# Editing a minibinder against bacterial manganese superoxide dismutase

The target is a bacterial manganese superoxide dismutase.

Target sequence: MTYQLPELGYAYDALEPYFDKETMEIHHSKHHQAYVNNSNALLEKHPELLEKCPGALLKDLTQVPAEKRTAVRNNLGGHVNHTLFWKGLKTGTTLQGALKDAIIRDFGSVEAFQAEFEQAAATRFGSGWAWLVLEEGKLAVVSTANQDSPIMGKDVAGVSGYPIFTLDVWEHAYYLHYQNRRPDYIKAFWNVVNWDEASRRFEEKQAGCGCTK

Starting binder sequence: MSEVEEEREQITQNYEQEEGFLDDIARYIARRNPPKEAQIKLYNLEQHRKRVEEEHEEQIRRLEEQ

The two are predicted to dock like this:
Amino acid sequence: MTYQLPELGYAYDALEPYFDKETMEIHHSKHHQAYVNNSNALLEKHPELLEKCPGALLKDLTQVPAEKRTAVRNNLGGHVNHTLFWKGLKTGTTLQGALKDAIIRDFGSVEAFQAEFEQAAATRFGSGWAWLVLEEGKLAVVSTANQDSPIMGKDVAGVSGYPIFTLDVWEHAYYLHYQNRRPDYIKAFWNVVNWDEASRRFEEKQAGCGCTK
Amino acid sequence: MSEVEEEREQITQNYEQEEGFLDDIARYIARRNPPKEAQIKLYNLEQHRKRVEEEHEEQIRRLEEQ
Repeated sequence: MTYQLPELGYAYDALEPYFDKETMEIHHSKHHQAYVNNSNALLEKHPELLEKCPGALLKDLTQVPAEKRTAVRNNLGGHVNHTLFWKGLKTGTTLQGALKDAIIRDFGSVEAFQAEFEQAAATRFGSGWAWLVLEEGKLAVVSTANQDSPIMGKDVAGVSGYPIFTLDVWEHAYYLHYQNRRPDYIKAFWNVVNWDEASRRFEEKQAGCGCTK
Repeated sequence: MSEVEEEREQITQNYEQEEGFLDDIARYIARRNPPKEAQIKLYNLEQHRKRVEEEHEEQIRRLEEQ
């Protein structure tokens, strides 16, 4: 069994004018595919690891031979992060229901949440990700470097939590459309958050399922 | 020191991967734009690549100061 590039589930131009078609196509078909290919090559002689849920492997990288551990962290992290990212994108959805209530409870308002998220995304030095996570019933905003994920935990990624959604702030995610204007890209993100998927993940974690993917 | 060396390896691997992704973007620009527009966009991309390199060097510097 090998990892596969997940189908996007929508056309590459479905997020225009916010996330441009050309970026979506390159980012999914080339960049994410590279993470998949590299992960398969690294683990080809470890079929027992390939059978695990990718999130379970990322939660305990000591299962990976030491000489491959950093490369698996980077490439499998990239695969898992991008899989979550694509599913979290859709135009025309609305924040509502239990997730909205939890955001207001934990951040004070939707506006305060968005400001905190934008700050995390804008101030992430270098390449990385900004996240809305759920941990022990409380929502939080965190960021990670490179292809790290909150599912890796504090010892590896410096942060923890179950991902609700994420924004990729690697320069390749926005450079064609936004160049050096990361703040404009971050503002545009609110038009393409898939609030239905975010609510689904929030409610799924409330029901006890913790495996990403 | 082993932990510091592991972090340096991670930072360097991610920098090299981003350089490769910027190469993909450069090829896209060259193939999909008229020559004059492509020249301008590739110049701007090269300036951006220099900023990515500076960020990498800063990440290494911060690690070495720990």

All structures and binding outcomes here are computer predictions, with nothing measured in the lab.

## 1. Q10D, N14Y, E18L and I29L

These edits to the binder's first helix sent computed binding sharply down from the starting design. Originally, binder Q10 hydrogen-bonded to target N74 and D148, N14 bonded to target N74, and I29 touched target L176. Binder E18 lay against target W170 and H172, bonding to the H172 side chain and the backbone of E171 and H172.

Leucine cannot make those bonds, and aspartate at 10 may be repelled by target D148. The variant had no reliable pose, so both explanations are inferences. The start remained the running best.

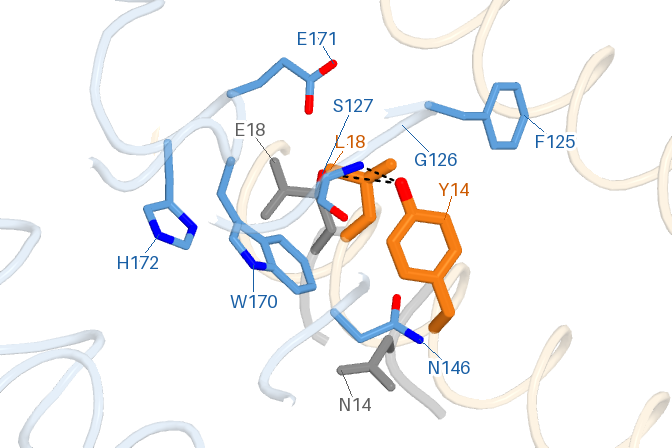
N14Y and E18L near target S127, W170 and H172, with old side chains in gray, new ones in orange and target residues in blue. Each close-up shows one of several predicted models, with close polar atoms joined by dashes; some don't hold up in repeat predictions, and the text doesn't count them.

## 2. E9A, F21W, R51K and Q59N

Predicted affinity fell with this set. Binder F21 had rested against target H31, Y35 and H172, whereas tryptophan kept the histidines but lost Y35. The shorter A9 and N59 no longer reached target T70 and F125, respectively, and K51 lost the arginine's faint contact with target N180. Binder Y28 gained a hydrogen bond to target E25, but Q10 and E18 each lost bonding. The cost may have been spread across the interface, and the edits were dropped.

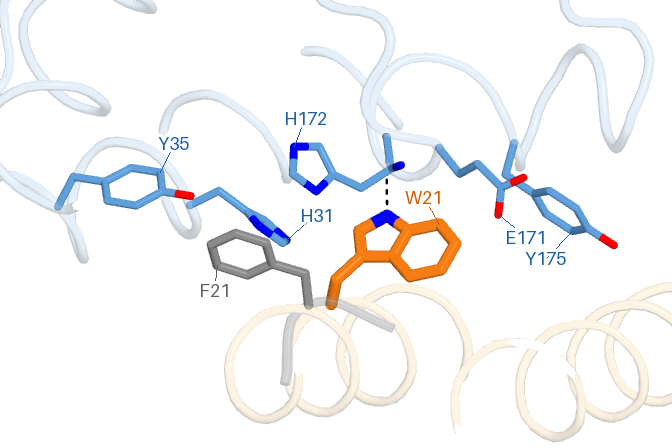
F21W beside target H31, Y35 and H172.

## 3. E9T and N14Y

Computed binding went down when these edits were paired. Binder T9 only grazed target T70. Y14 kept the asparagine's contacts with target N146 and W170, reached G126 and S127, and hydrogen-bonded to S127, but gave up the bond to N74.

Meanwhile, binder Q10 lost its own bond to target N74, and E18 lost part of its hold on target H172. The larger ring may have won local contacts by unsettling its neighbours, though its effect was not separated from that of E9T.

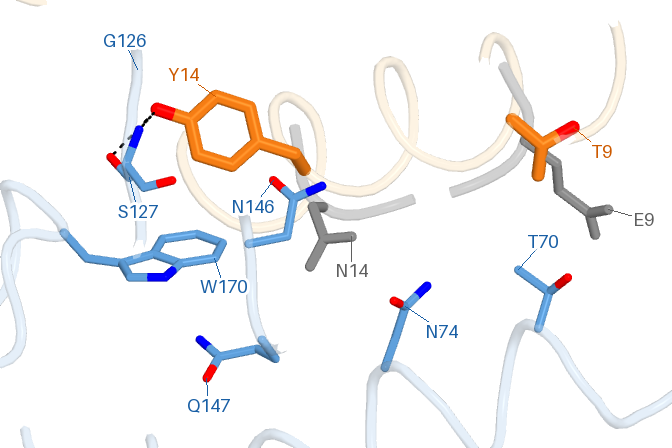
N14Y and E9T with target T70, N74, S127 and W170.

## 4. Q10R, F21T, D24S and H48E

The result was a large fall in predicted affinity, and the binder could not be placed with confidence. Threonine at 21 removed the ring that had met target H31, Y35 and H172. Binder H48, on the second helix, had hydrogen-bonded to target E171, so a glutamate there would face a like charge, as would R10 beside target R73. Any of these could have hurt. D24 had only brushed target K30 and H31.

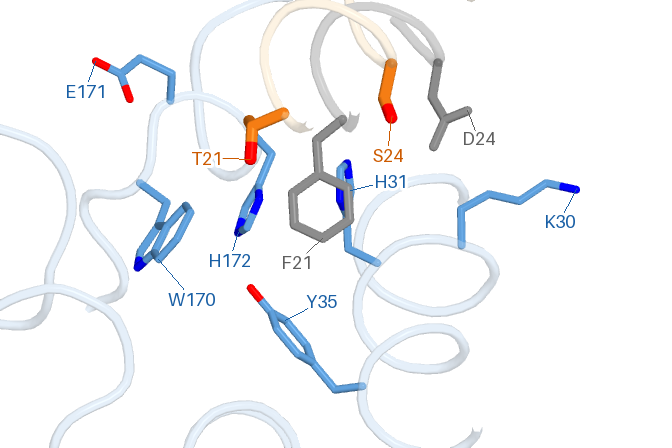
F21T and D24S near target K30, H31, Y35 and H172.

## 5. I29F and E58Y

With aromatic residues at both positions, computed binding went down. Binder I29 had packed against target L176, and E58 against target F125. Rings might seem suited to such hydrophobic partners, but no dependable pose emerged to show how they fitted. Excess bulk is one possible cause.

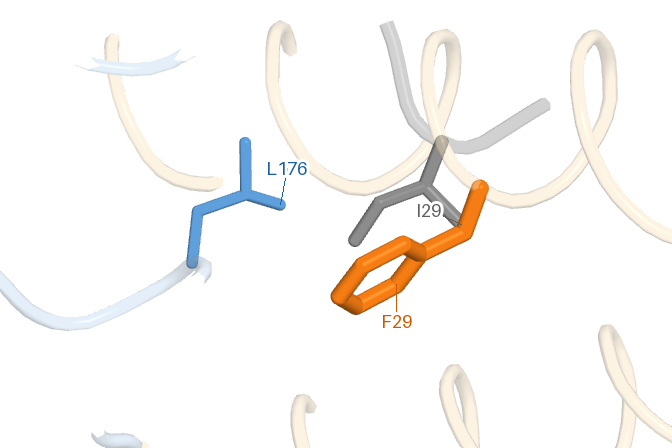
I29F next to target L176.

## 6. N14R and E55M

Predicted affinity fell for this pair too. Binder R14 still lay against target N146 and W170 but made no hydrogen bond to N74, and binder Q13 also lost its bond to that residue. M55 removed a negative charge near target E171 while trading contact with F125 for G126. Any benefit from easing that repulsion was apparently outweighed, perhaps by the looser hold on N74.

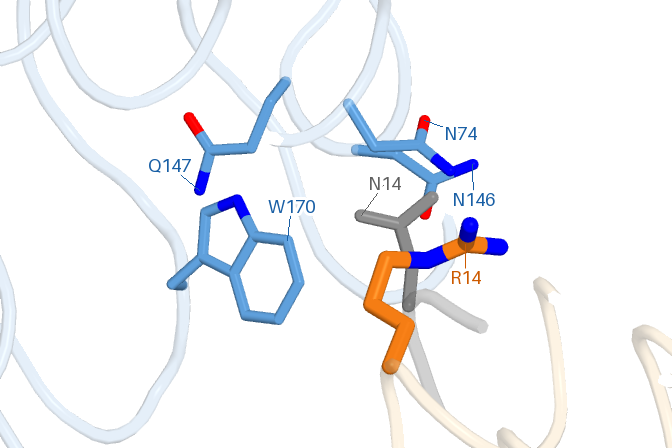
N14R among target N74, N146 and W170.

## 7. E9D, Q10D, E18D and F21V

Shortening these side chains drove computed binding far down and left no trustworthy pose. Aspartate keeps the charge of binder E18 but is one carbon shorter, so it may not reach the backbone of target E171 and H172. Valine cannot cover the surface that F21 did, and D10 again put an acid near target D148. The individual costs could not be separated.

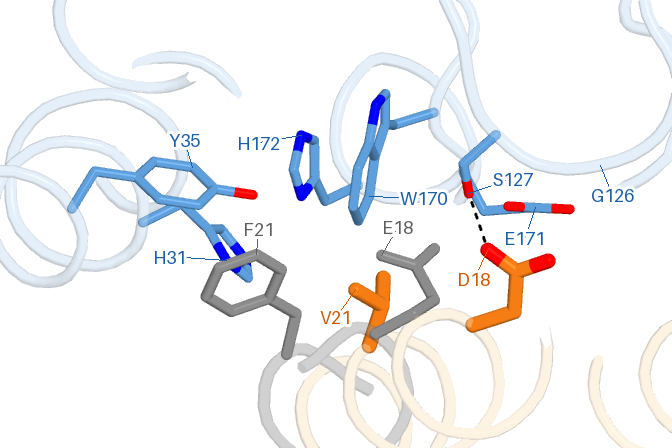
E18D and F21V facing target H31, Y35, W170 and H172.

## 8. E18V and E58V

This double edit made predicted affinity fall. Binder V58 still touched target F125, but V18 retained only W170, losing the glutamate's packing on H172 and all its hydrogen bonds. A new salt bridge from binder R32 to target E22 did not compensate. The contacts point to position 18 as the likelier cause, since a carboxylate can accept hydrogen bonds and valine's side chain cannot.

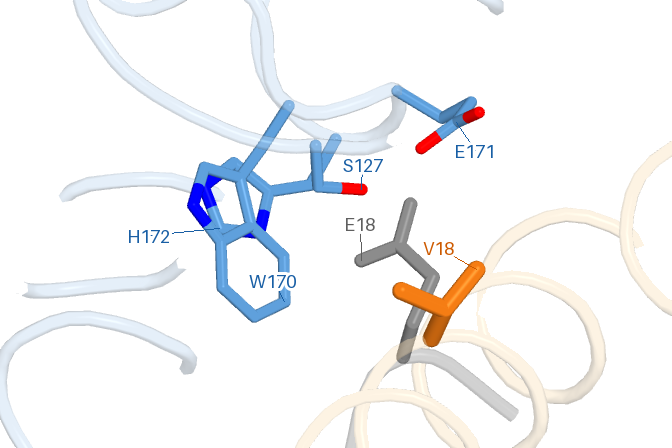
E18V beside target W170, E171 and H172.

## 9. F21I and Y28F

Computed binding went down after these edits, and the pose was uncertain. Isoleucine kept binder position 21 hydrophobic but lacked the flat face that had met target H31, Y35 and H172. Y28F removed only the hydroxyl from a ring lying against target E22, I26 and L176. The change of shape at 21 seems the more likely culprit, although neither edit was tested alone.

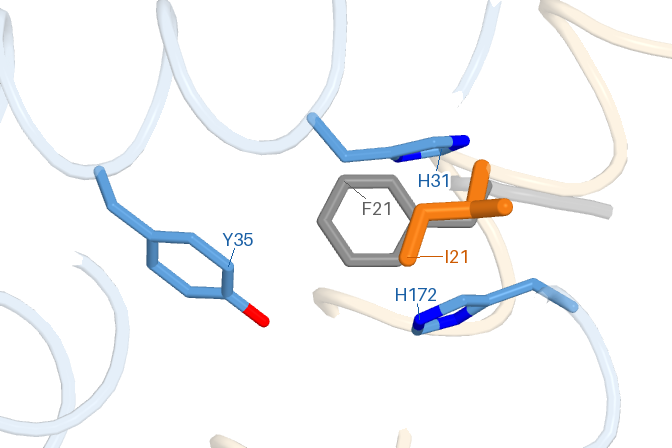
F21I with target H31, Y35 and H172.

## 10. N14D and L45A

A steep fall in predicted affinity followed, with no reliable placement of the binder. N14D swapped a neutral amide for a charged group that cannot donate a hydrogen bond, beside target N74, N146 and W170. L45A removed most of the side chain that had packed against target Y175. The edits may have weakened both helices' contacts at once.

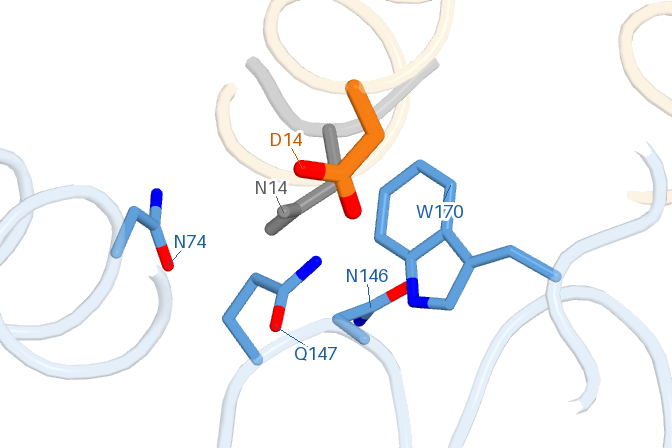
N14D near target N74, N146 and W170.

## 11. Q10E, Q13N, F21M and E55D

Although these edits were fairly conservative, computed binding went down heavily. Binder E10 brought a negative charge near target D148, and N13 shortened a side chain that had bonded to target N74. M21 replaced a rigid ring with a flexible chain, while D55 kept an acid near target E171. Without a credible pose, none could be singled out. The starting design was still the running best.

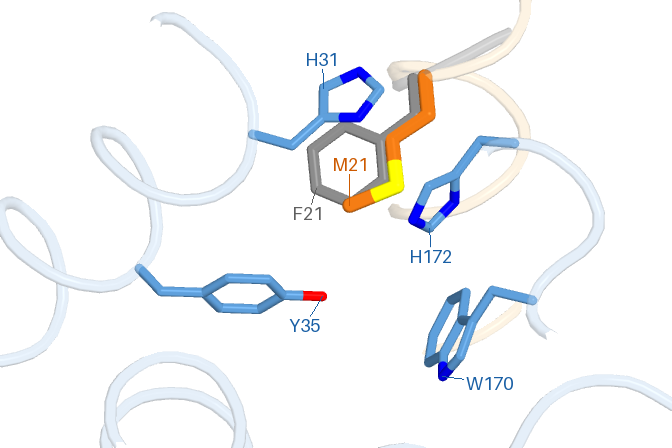
F21M beside target H31, Y35 and H172.

## 12. N14H

On its own, N14H made predicted affinity fall. The binder's histidine only skimmed target W170 and lost the asparagine's contacts with N74 and N146. Binder E9 also parted from target T70, Q17 parted from Y35, and Q10 lost its bond to N74. This isolated edit suggests that a small amide at 14 helps seat the surrounding helix.

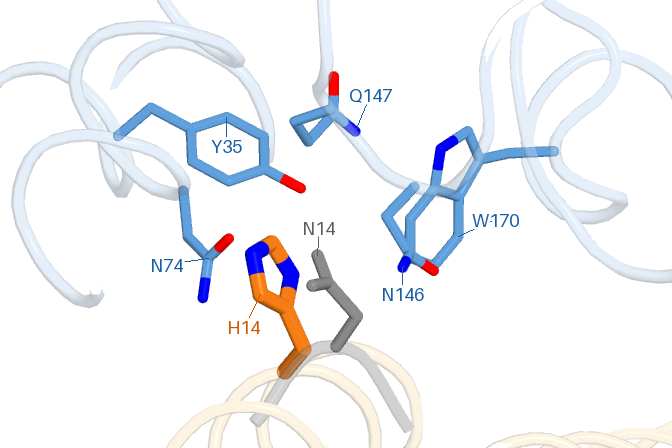
N14H among target N74, N146 and W170.

## 13. Y28V

Computed binding went up sharply with Y28V alone. The binder's valine kept the tyrosine's hydrophobic partners, target I26 and L176, and let go of target E22. Binder R32 now packed against that glutamate, while binder E18 gained contact with target E171 and binder L22 with target H172.

The smaller side chain probably let the first helix settle more closely against the target. This design became the running best.

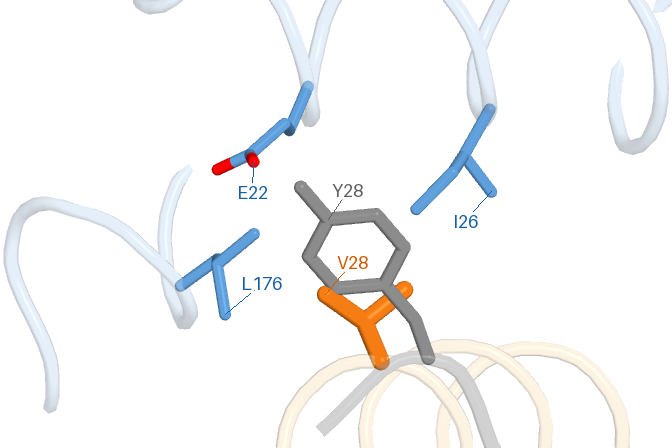
Y28V with target E22, I26 and L176.

## 14. Q13H and E58D

Added to the Y28V design, these edits caused predicted affinity to fall a long way. Binder H13 lost the glutamine's hydrogen bond to target N74 and only brushed N75. D58 no longer held contact with target F125, and binder E9 slipped off target T70. The reach of the original side chains may have mattered at both sites. Neither edit was kept.

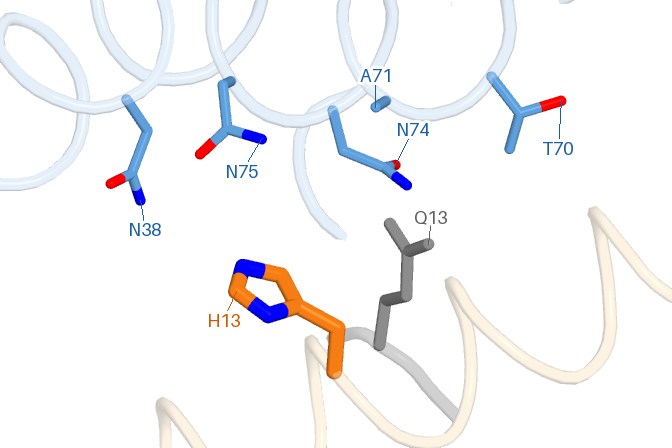
Q13H near target N74 and N75.

## 15. Q10N, Q17M, D23G and H56F

Predicted affinity rose over the running best with this combination. Binder N10 kept the hydrogen bond to target N74 but gave up packing on T70 and R73. M17 lay against target Y35 as the glutamine had, offering the ring a less polar partner. Positions 23 and 56 had no persistent target contact before or after.

Elsewhere, binder E18 gained a hydrogen bond to target S127, and D24 formed a salt bridge with target K30. These may have helped, but no one edit can be credited. All were carried forward.

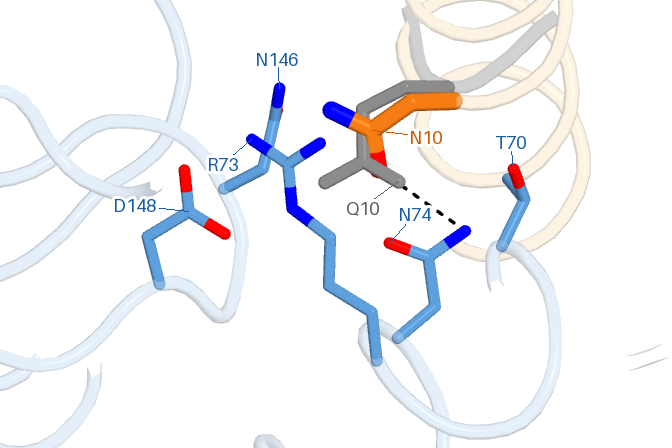
Q10N beside target T70, R73, N74 and D148.

## 16. P34S and H48T

Computed binding went up with this pair, which joined the running best. Binder position 34, in the loop between the helices, stayed clear of the target. T48 kept the histidine's contact with target Y175, left E171 and hydrogen-bonded to N180.

Binder R51 now formed a salt bridge with target E171, possibly using room vacated by the histidine. Binder Q59 bonded to target N146 and Q13 touched A71, while E18 lost its contacts with S127 and the E171 packing gained earlier. An indirect contribution from P34S cannot be excluded.

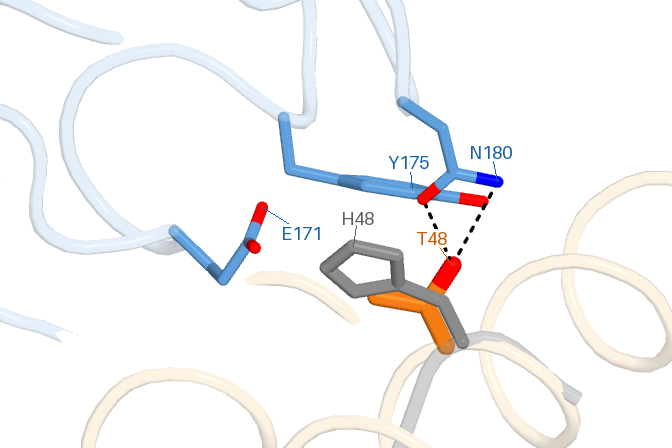
H48T with target E171, Y175 and N180.

## The best design

The best design carried Q10N, Q17M, D23G, Y28V, P34S, H48T and H56F. Its predicted affinity was far above the start's, and its interface was modelled with confidence.

Final binder sequence: MSEVEEERENITQNYEMEEGFLGDIARVIARRNSPKEAQIKLYNLEQTRKRVEEEFEEQIRRLEEQ

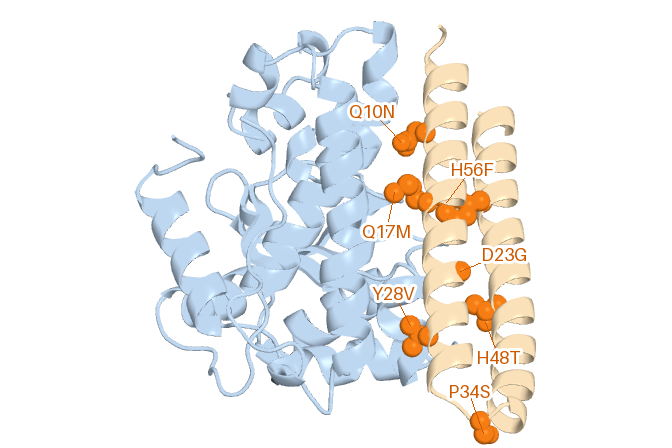
The final complex, with the target in pale blue, the binder in pale orange and side chains changed from the start as orange spheres.

## What this target wants

On the binder's first helix, the predictions favor a glutamate at 18 for bonding to target E171 and H172, and a phenylalanine at 21 against target H31, Y35 and H172. They also favor neutral amides at 13, for target N74, and at 14, beside target N146 and W170. Target I26 and L176 suit aliphatic partners at binder 25, 28 and 29, with valine at 28 the clearest gain from a single edit.

On the second helix, the best model placed L45 and T48 against target Y175, R51 against target E171, and long side chains at 55, 58, 59 and 62 around target F125.

The predictions argue against bulky residues at binder 14, a return to tyrosine at 28, and replacing E18 or F21. Charges at 10, an acid at 48 and trimming L45 also look unpromising. Apart from N14H and Y28V, these lessons rest on combined edits and remain tentative.